Reworking an antibody Fv against a pentapeptide repeat protein

The target is a pentapeptide repeat-containing protein from Corynebacterium mastitidis, possibly just one domain of it: MPLNFCGKNVSILESYSGEDFSHQNLDMLSAYGLTIENVSFKGSSLRHAGFTLSTLINVDFTDADLRDAWLDDTELDGCIFTNADLRGAKLEMSNITPEQLRSARTDETTRLHC

The starting Fv, with its heavy chain (HC) and light chain (LC) each numbered sequentially: VH: QVQLQESGPGLVKPSETLSLTCTVSGGSVIGDYSYWGWIRQPPGKGLEWIGSIYYTGITFYNPSLKSRVTISVDTSKNQFSLKMNSMTAADTAVYYCARGDRRSLPEKARRARGPFLYWGQGTLVTVSS VL: QSALTQPPSVSGAPGQRVAISCTGSSAYIGPGNYVHWYQQLPRTAPKLLIYGNNQRPSGVPDRFSGSQSGTSASLVITGLQPEDEADYFCQSWGRRINVAVFGTGTKVTVL

Folding the sequences together gives this model.
């Protein structure tokens, strides 16, 4: 399945490594079941983005807008959520840590457990 | 309790496509955080994972097989299926369908794409002219 | 070549302890990668024996135990019984590559 970046089709890769997607409008990004490592989404808009079943290693979401994003069933080792907006985000069955959550904006709409 | 039953031809000609179906009873193919797998075992040999389909429809395949394998779900028939193109004698094996459910596991095992709790009895597929 | 290697066979007398190793790379065994174990009696489907490195499903006797250290996992059977004579397979999921892999298999013989 190709990734969709603002109406552009991107070839499906088994993984993304080292790419810089900072300060982009990536709302509704479809990135299901991927391995994404050492990638920056710093300052990007990722509202309603789909990461379900993805393995995210050392991904930088600093200042990212992740409202209503799908991060369920994800591995998030070493991911940075400093000042990221996680209101409405789905994080059930993820391995997000308390430290990662504390650094981000959350509220009662942030889904952490089933 | 959930039961799985494989069905399909026991004999396939070389170069043709294998089509197997797993019928699920005592439970639904739909369920949050569930996954369904196909695993095969050549006679006298070990287990080889073919691929898995998750509750979202997302599939993962063994890289050595992925160019010729498709796994799909038919929710109206409570079934999931395997198609494998270009069969050869090396594909002769017992084919198992299996199911996992991560909600029934401890939290740390839930994060691993994980174990297969329920298995069908297996069906032998022989590739021969 | 299999990514998870097990000894082809181990044996023990009734009442004895046997251990089965499962060795791989950090892609398959290590932090974030859990090992599961299956027992396969002759002419039957595999049955889940241990999951998540060291957890037993309901109905599995406590003489079966699992552990993981470094890039290795181990299944230990204490108080070996005649009915434990079977093939045993480890299995893991390589989370970075989204691949499940089974070990090479170990035949346990009860003497």
């Amino acid at each position: 399945m190709p990734l969709n970046f603002c109406g552009k089709n991107v070839s499906i890769l088994e993984s993304y490594s080292g790419e810089d997607f900072s300060h982009q409008n990536l709302d509704m990004l479809s990135a299901y079941g991927l391995t994404i490592e050492n990638v920056s989404f710093k300052g990007s808009s990722l509202r309603h983005a789909g990461f379900t079943l993805s393995t995210l290693i050392n991904v930088d979401f600093t200042d990212a807008d992740l409202r209503d994003a799908w991060l369920d069933d994800t591995e998030l080792d070493g991911c940075i959520f400093t000042n990221a907006d996680l209101r409405g985000a789905k994080l059930e069955m993820s391995n997000i840590t308390p430290e990662q959550l504390r650094s981000a904006r959350t509220d009662e709409t942030t889904r952490l457990h089933c | 309790q959930v039961q799985l039953q494989e069905s399909g031809p026991g004999l396939v000609k070389p170069s043709e496509t294998l089509s197997l179906t797993c019928t699920v009873s005592g439970g639904s193919v739909i369920g949050d955080y569930s996954y369904w797998g196909w695993i095969r075992q050549p006679p006298g040999k070990g287990l080889e994972w073919i691929g898995s389909i998750y509750y979202t429809g997302i599939t993962f395949y063994n890289p050595s097989l992925k160019s010729r394998v498709t796994i799909s779900v038919d929710t109206s028939k409570n079934q999931f299926s395997l198609k494998m193109n270009s069969m050869t004698a090396a594909d002769t094996a017992v084919y198992y369908c299996a199911r996992g459910d991560r909600r029934s596991l401890p939290e740390k095992a839930r994060r691993a794409r994980g174990p297969f709790l329920y298995w069908g009895q297996g069906t032998l597929v022989t590739v021969s002219s | 070549q299999s990514a998870l290697t097990q000894p082809p066979s181990v044996s023990g007398a009734p009442g004895q302890r046997v251990a089965i190793s499962c060795t791989g790379s950090s892609a398959y065994i290590g932090p974030g990668n859990y090992v599961h174990w299956y027992q396969q009696l002759p002419r039957t489907a595999p049955k889940l024996l241990i999951y998540g490195n060291n957890q037993r499903p309901s109905g599995v006797p406590d003489r079966f135990s699992g552990s993981q250290s470094g890039t290795s996992a181990s299944l230990v059977i204490t108080g070996l019984q005649p009915e434990d004579e079977a093939d045993y397979f480890c299995q893991s999921w390589g989370r970075r590559i989204n691949v499940a892999v089974f070990g090479t298999g170990t035949k346990v013989t009860v003497l």

All the structures and binding effects here come from computation, not measurement.

The first step is HC R102→Y, in CDR-H3. The binder with this swap is predicted to fall far short of the template, meaning the best design so far. R102 forms a salt bridge with the target's D73, and with tyrosine there the binder has no reliable pose. Tyrosine cannot supply a positive charge, which suggests that this pairing helps anchor the complex.

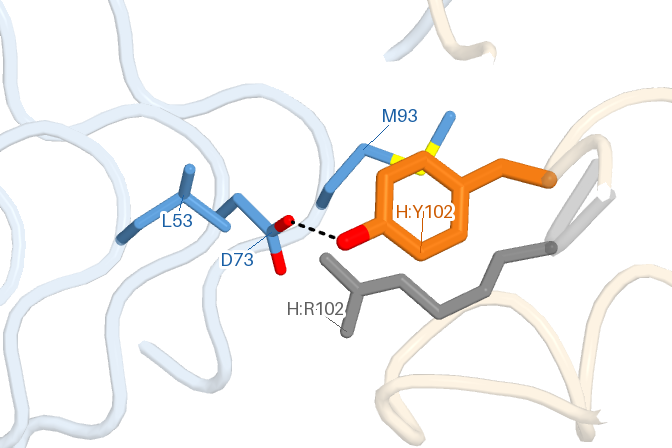
HC R102→Y beside target L53, D73 and M93, with the old side chain in gray, the new one in orange and target residues in blue. Here and below, any dashes link polar atoms that lie close in one sampled model; only those that persist from model to model count as bonds in the text.

Next is LC P31→T, in CDR-L1. Here's the deal with this variant: it is predicted to bind better. Neither proline nor threonine makes steady contact with the target. Elsewhere, LC R95 gains a backbone hydrogen bond to target T35 and rests against T55, while HC R113 loses its salt bridge to target E75. Removing proline may let the loops settle differently, though the contacts don't establish that. This variant becomes the template.

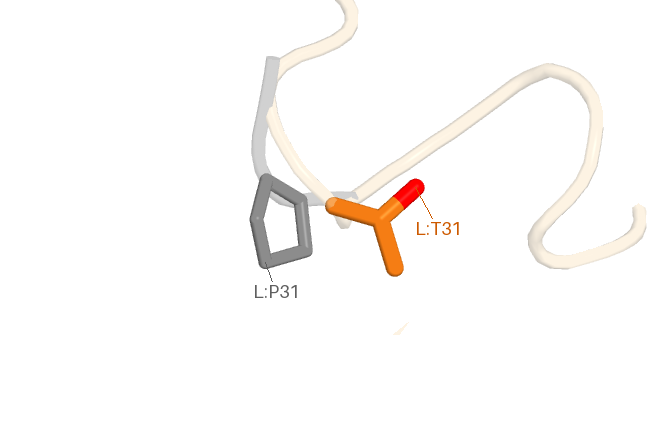
LC P31→T, with the old binder laid onto the new pose and no target residue near enough to draw.

The binder bearing HC R102→N, R110→N and R111→I is expected to underperform the template badly. In the template, these CDR-H3 arginines respectively pair with target D73, lie against M93, and bridge to E75 and D77. Without them, the pose is uncertain. Stripping positive charge from a loop facing acidic residues is a plausible cause, but no single swap can be blamed.

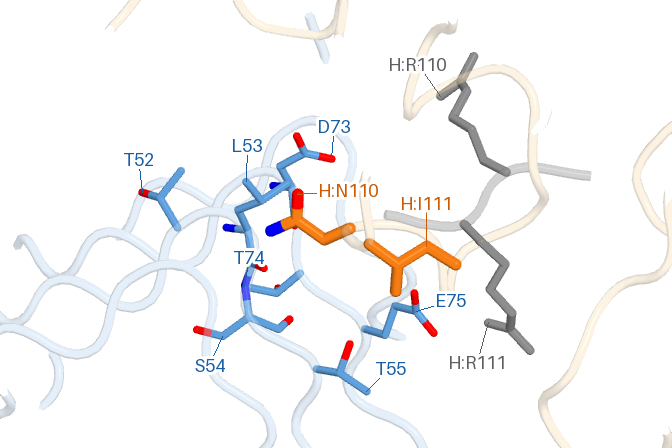
HC R110→N and R111→I, laid onto the earlier pose, with target residues including L53, D73 and E75.

With HC Y54→D, R110→Y and R113→Y in place, the binder does far worse than the template in the predictions. Y54, in CDR-H2, leans on target L53, R110 touches M93, and R113 hydrogen bonds to the L53 backbone. The variant finds no convincing placement. Adding an acid and removing arginines probably suits this acidic surface poorly, though the effects can't be separated.

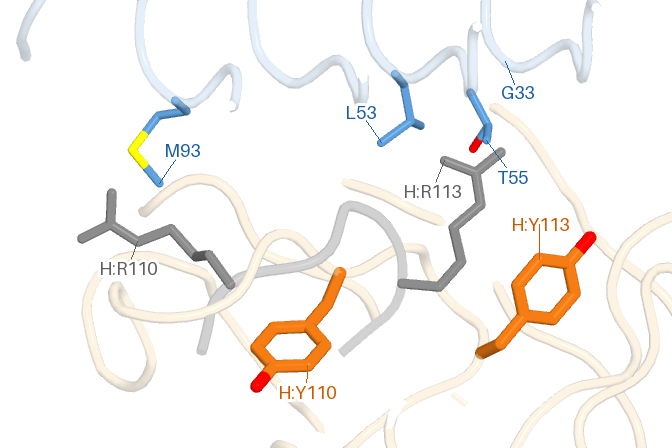
HC R113→Y and R110→Y, laid onto the earlier pose, near target G33, L53, T55 and M93.

Between the template and a variant with HC Y33→G, R111→G and A112→L, the better predicted binder is the template, by a wide margin. Y33, in CDR-H1, covers target D73 and M93. R111 pairs with E75 and D77, and A112 touches E75 and hydrogen bonds to it through its backbone. The variant's position is unresolved. The glycines remove large contacting side chains and leucine might crowd E75, so any of the swaps could contribute.

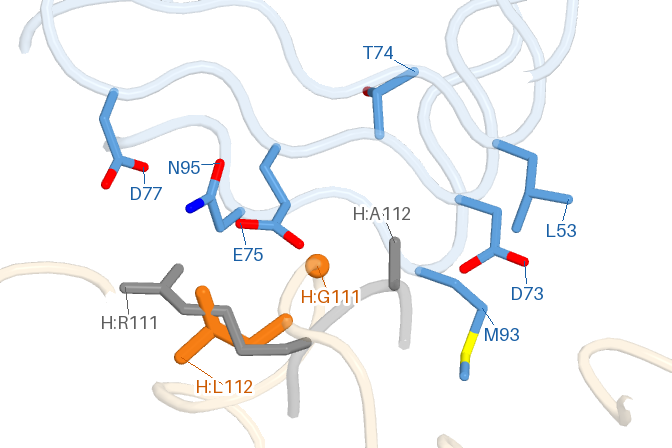
HC R111→G and A112→L, laid onto the earlier pose, with target residues including D73, E75, D77 and M93.

LC R96→F, in CDR-L3, brings a large loss in computed affinity. The arginine forms a salt bridge with target E37 and lies along I57, whereas the phenylalanine variant has no dependable pose. A ring could in principle sit against isoleucine, but it cannot pair with glutamate, so charge looks like the important feature.

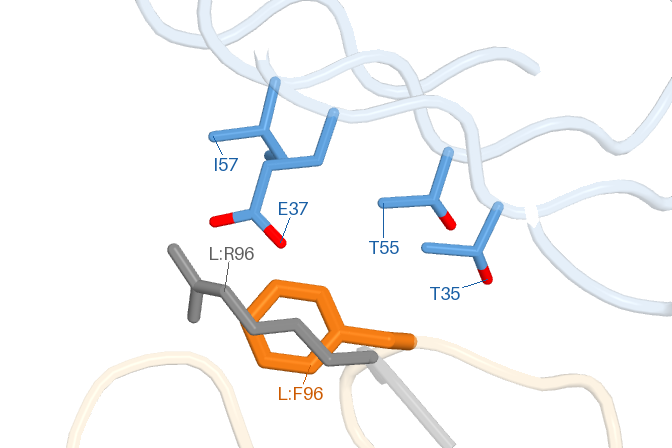
LC R96→F near target T35, E37, T55 and I57.

The binder with HC Y55→S, HC R102→S and LC R95→N is predicted to trail the template by a long way. Y55 hydrogen bonds to target D73, and R102 forms a salt bridge with the same aspartate. LC R95 pairs with E75 and D77 and also contacts T35, T55 and I57. No trustworthy complex emerges for the variant. Short, neutral side chains likely lack the reach and charge these acids favor, although the penalty belongs to the whole set.

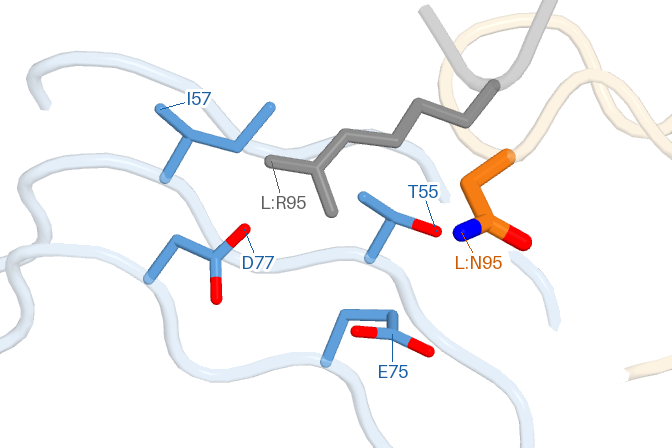
LC R95→N near target T55, I57, E75 and D77.

As for HC Y54→V, the variant is expected to bind much worse. The tyrosine sits against target L53, and with valine the binding pose becomes doubtful. Being hydrophobic is apparently not enough here: a short, branched side chain may be unable to replace the ring's broad face.

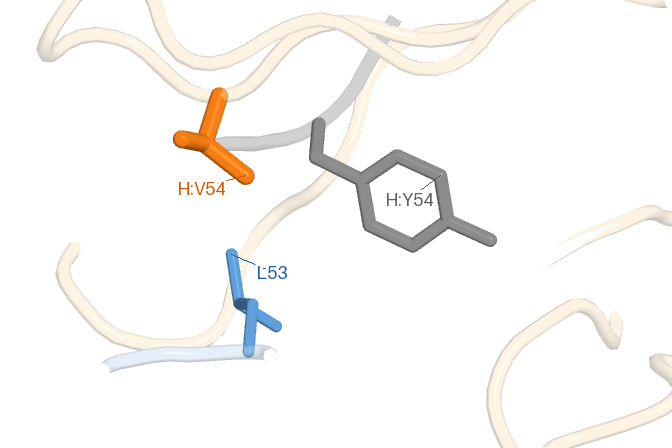
HC Y54→V beside target L53.

The binder bearing HC R113→H heavily underperforms the template in modelled binding. In this template, R113 donates a hydrogen bond to the backbone of target L53. The histidine variant cannot be placed with any certainty. Histidine is shorter and mostly neutral, so it may offer neither the reach nor the attraction to nearby acids.

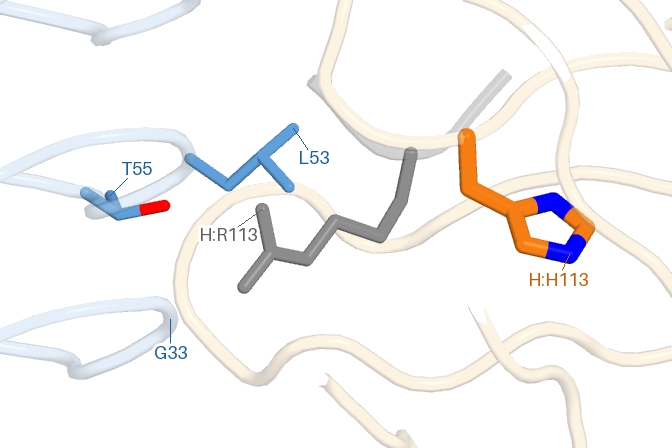
HC R113→H near target G33, L53 and T55.

With HC A112→S, LC N98→K and LC V99→T in place, the binder is predicted to outperform the template. In CDR-L3, N98's hydrogen bond to target T35 gives way to K98's bonds with T55 and the L53 backbone. S112 drops alanine's contacts with target E75, and position 99 has no steady contact before or after. Meanwhile, HC R113 leaves the L53 backbone for salt bridges with target D73 and E75. HC Y55 loses its close fit against D73, and LC R95 its backbone bond to T35.

One reading is that lysine takes over at L53 while R113 finds acidic partners, but no swap is tested alone. All three carry forward into the new template.

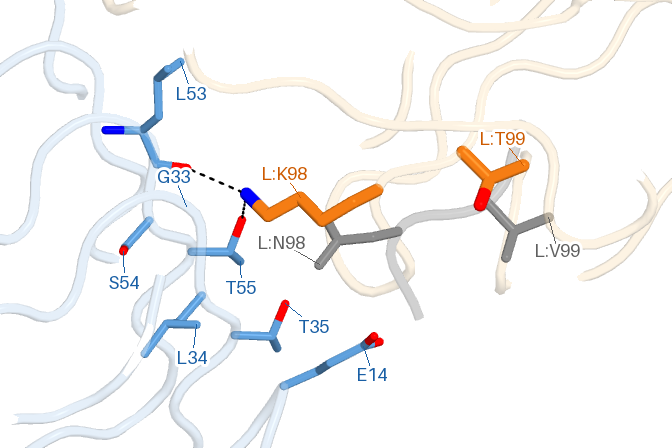
LC N98→K and V99→T, with target residues including T35, L53 and T55.

Of the template and the HC Y54→Q variant, the template is by far the better predicted binder. Tyrosine's contact with target L53 is again at stake, and glutamine leaves the complex without a settled arrangement. Since both a small hydrophobic residue and a longer polar one fall short, the aromatic ring seems to be what suits this leucine.

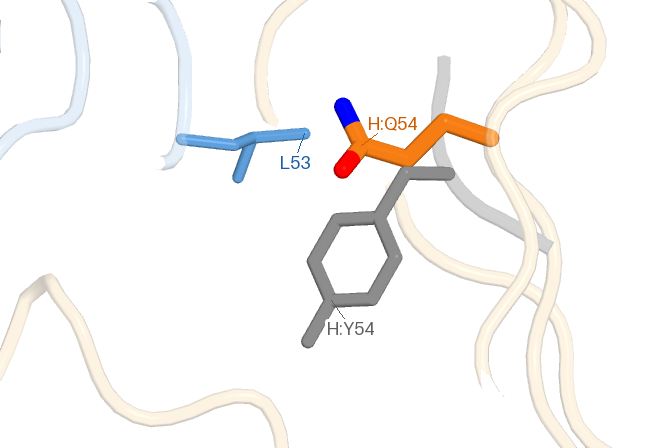
HC Y54→Q, laid onto the earlier pose, beside target L53.

The swap HC Y33→L gives a loss in predicted affinity. Tyrosine spans target D73, M93 and C114, while leucine keeps only M93. HC T56 also loses touch with target L53, and HC R102 loses a hydrogen bond to the M93 backbone. Leucine is a reasonable partner for methionine, but probably covers too little of the patch.

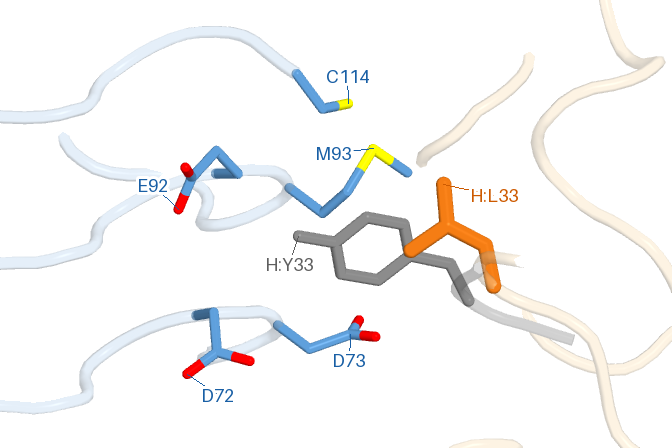
HC Y33→L near target D72, D73, E92, M93 and C114.

The binder with HC P115→V, in CDR-H3, is predicted to outbind the template. Neither residue holds a steady contact with the target, and the only interface change is that HC R102 loses its hydrogen bond to the backbone of target M93. The contacts don't explain the gain, though a change in loop shape or flexibility is possible. V115 joins the template.

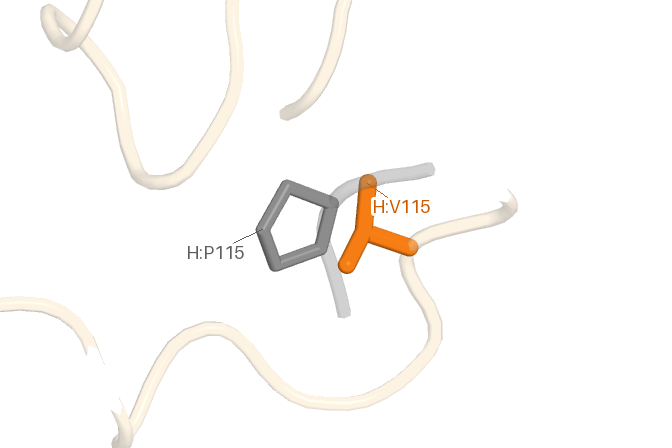
HC P115→V, with no target residue close enough to show.

Here's how HC Y33→A fares: it is expected to bind far worse. Tyrosine lies across target D73 and M93, and alanine keeps hold of neither. HC R110 shifts from target M93 to N95, and HC R111 loses both its salt bridge to E75 and its contact with N95. The penalty grows from leucine to alanine, suggesting that bulk here fills the interface and helps position CDR-H3.

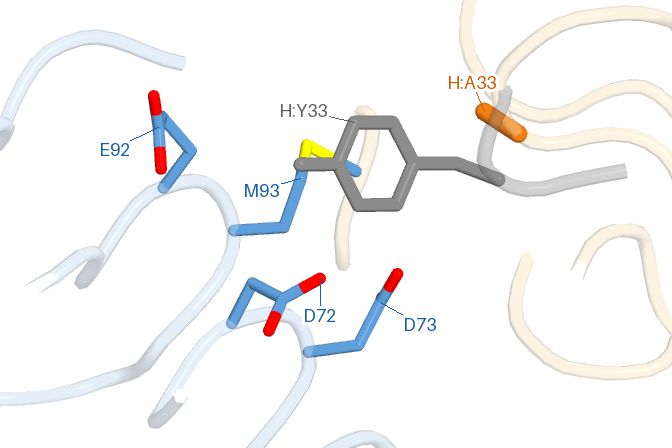
HC Y33→A near target D72, D73, E92 and M93.

The binder bearing LC R96→K performs much like the template in the predictions. Lysine keeps the salt bridge to target E37, along with the backbone hydrogen bond and close contact with T35. Set beside phenylalanine, this suggests that a long, positive side chain is what counts. With no clear gain, the template keeps arginine.

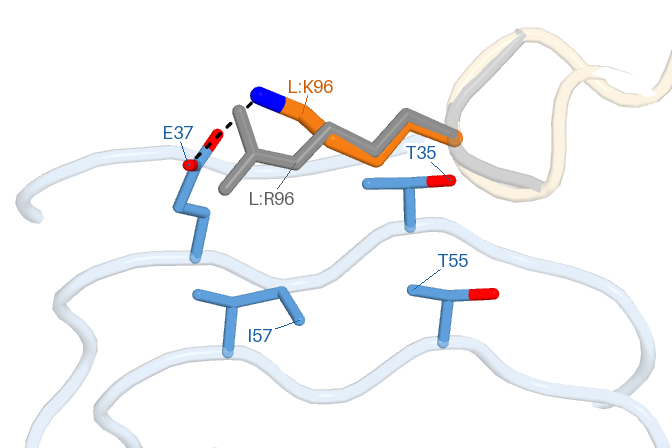
LC R96→K near target T35, E37, T55 and I57.

With HC R113→N in place, the binder is predicted to underperform the template. Arginine now forms salt bridges with target D73 and E75 and hydrogen bonds to the D73 backbone, while asparagine manages only a hydrogen bond to E75. HC R110 moves from target M93 to N95, and HC R111 lets go of E75 and N95. As with histidine, lost length and charge are the likely reasons.

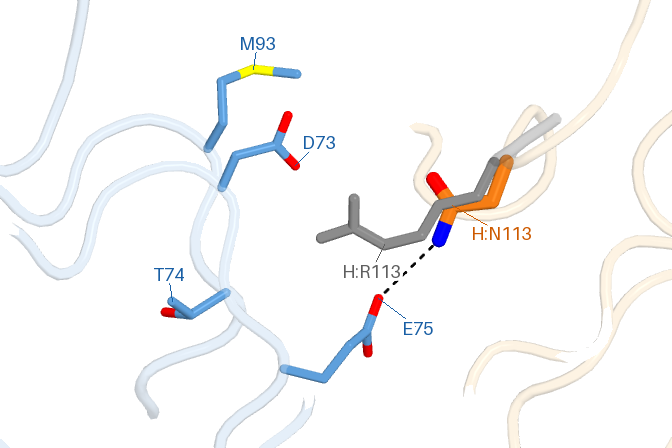
HC R113→N near target D73, T74, E75 and M93.

Between the template and the LC T99→P variant, the predictions strongly prefer the template. T99 has no steady contact with the target, yet proline leaves the binder without a credible pose. Valine and threonine are both tolerated here, so proline's constrained backbone may distort CDR-L3, which carries R95, R96 and K98.

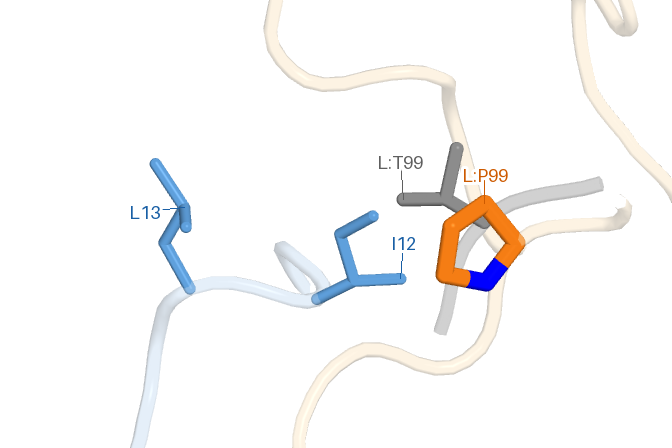
LC T99→P near target I12 and L13.

The best design overall carries HC A112→S and P115→V with LC P31→T, N98→K and V99→T. It is predicted to bind far better than the starting Fv, with a confidently modelled interface.

Its sequence: VH: QVQLQESGPGLVKPSETLSLTCTVSGGSVIGDYSYWGWIRQPPGKGLEWIGSIYYTGITFYNPSLKSRVTISVDTSKNQFSLKMNSMTAADTAVYYCARGDRRSLPEKARRSRGVFLYWGQGTLVTVSS VL: QSALTQPPSVSGAPGQRVAISCTGSSAYIGTGNYVHWYQQLPRTAPKLLIYGNNQRPSGVPDRFSGSQSGTSASLVITGLQPEDEADYFCQSWGRRIKTAVFGTGTKVTVL

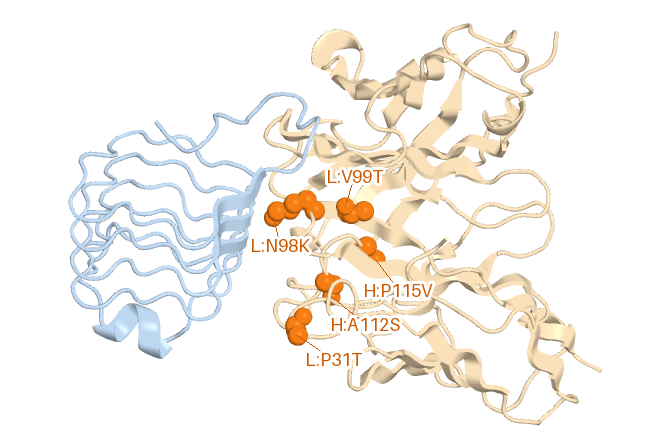
The whole final complex, with the target in pale blue, the binder in pale orange and side chains that differ from the start as orange spheres.

For this target, the predictions favor long, positive side chains facing its acids. HC R102 and R113 pair with target D73, while HC R111, HC R113 and LC R95 meet E75, with R95 also reaching D77. LC 96 pairs with target E37 as either arginine or lysine. Single swaps support this preference at HC 102, HC 113 and LC 96, while the evidence for the others comes from contacts and combined swaps.

The predictions also favor tyrosine at HC 33, over target D73 and M93, and at HC 54, against L53. Around them, HC Y55 hydrogen bonds to D73, HC R110 touches M93, HC I58 and F60 cover target Y32 and G33, and LC K98 bonds to T55 and the L53 backbone. They disfavor shrinking the tyrosines, neutralizing the salt bridges or putting proline at LC 99. Loop positions outside the contact surface deserve a look too, since replacing the prolines at LC 31 and HC 115 each improves predicted binding.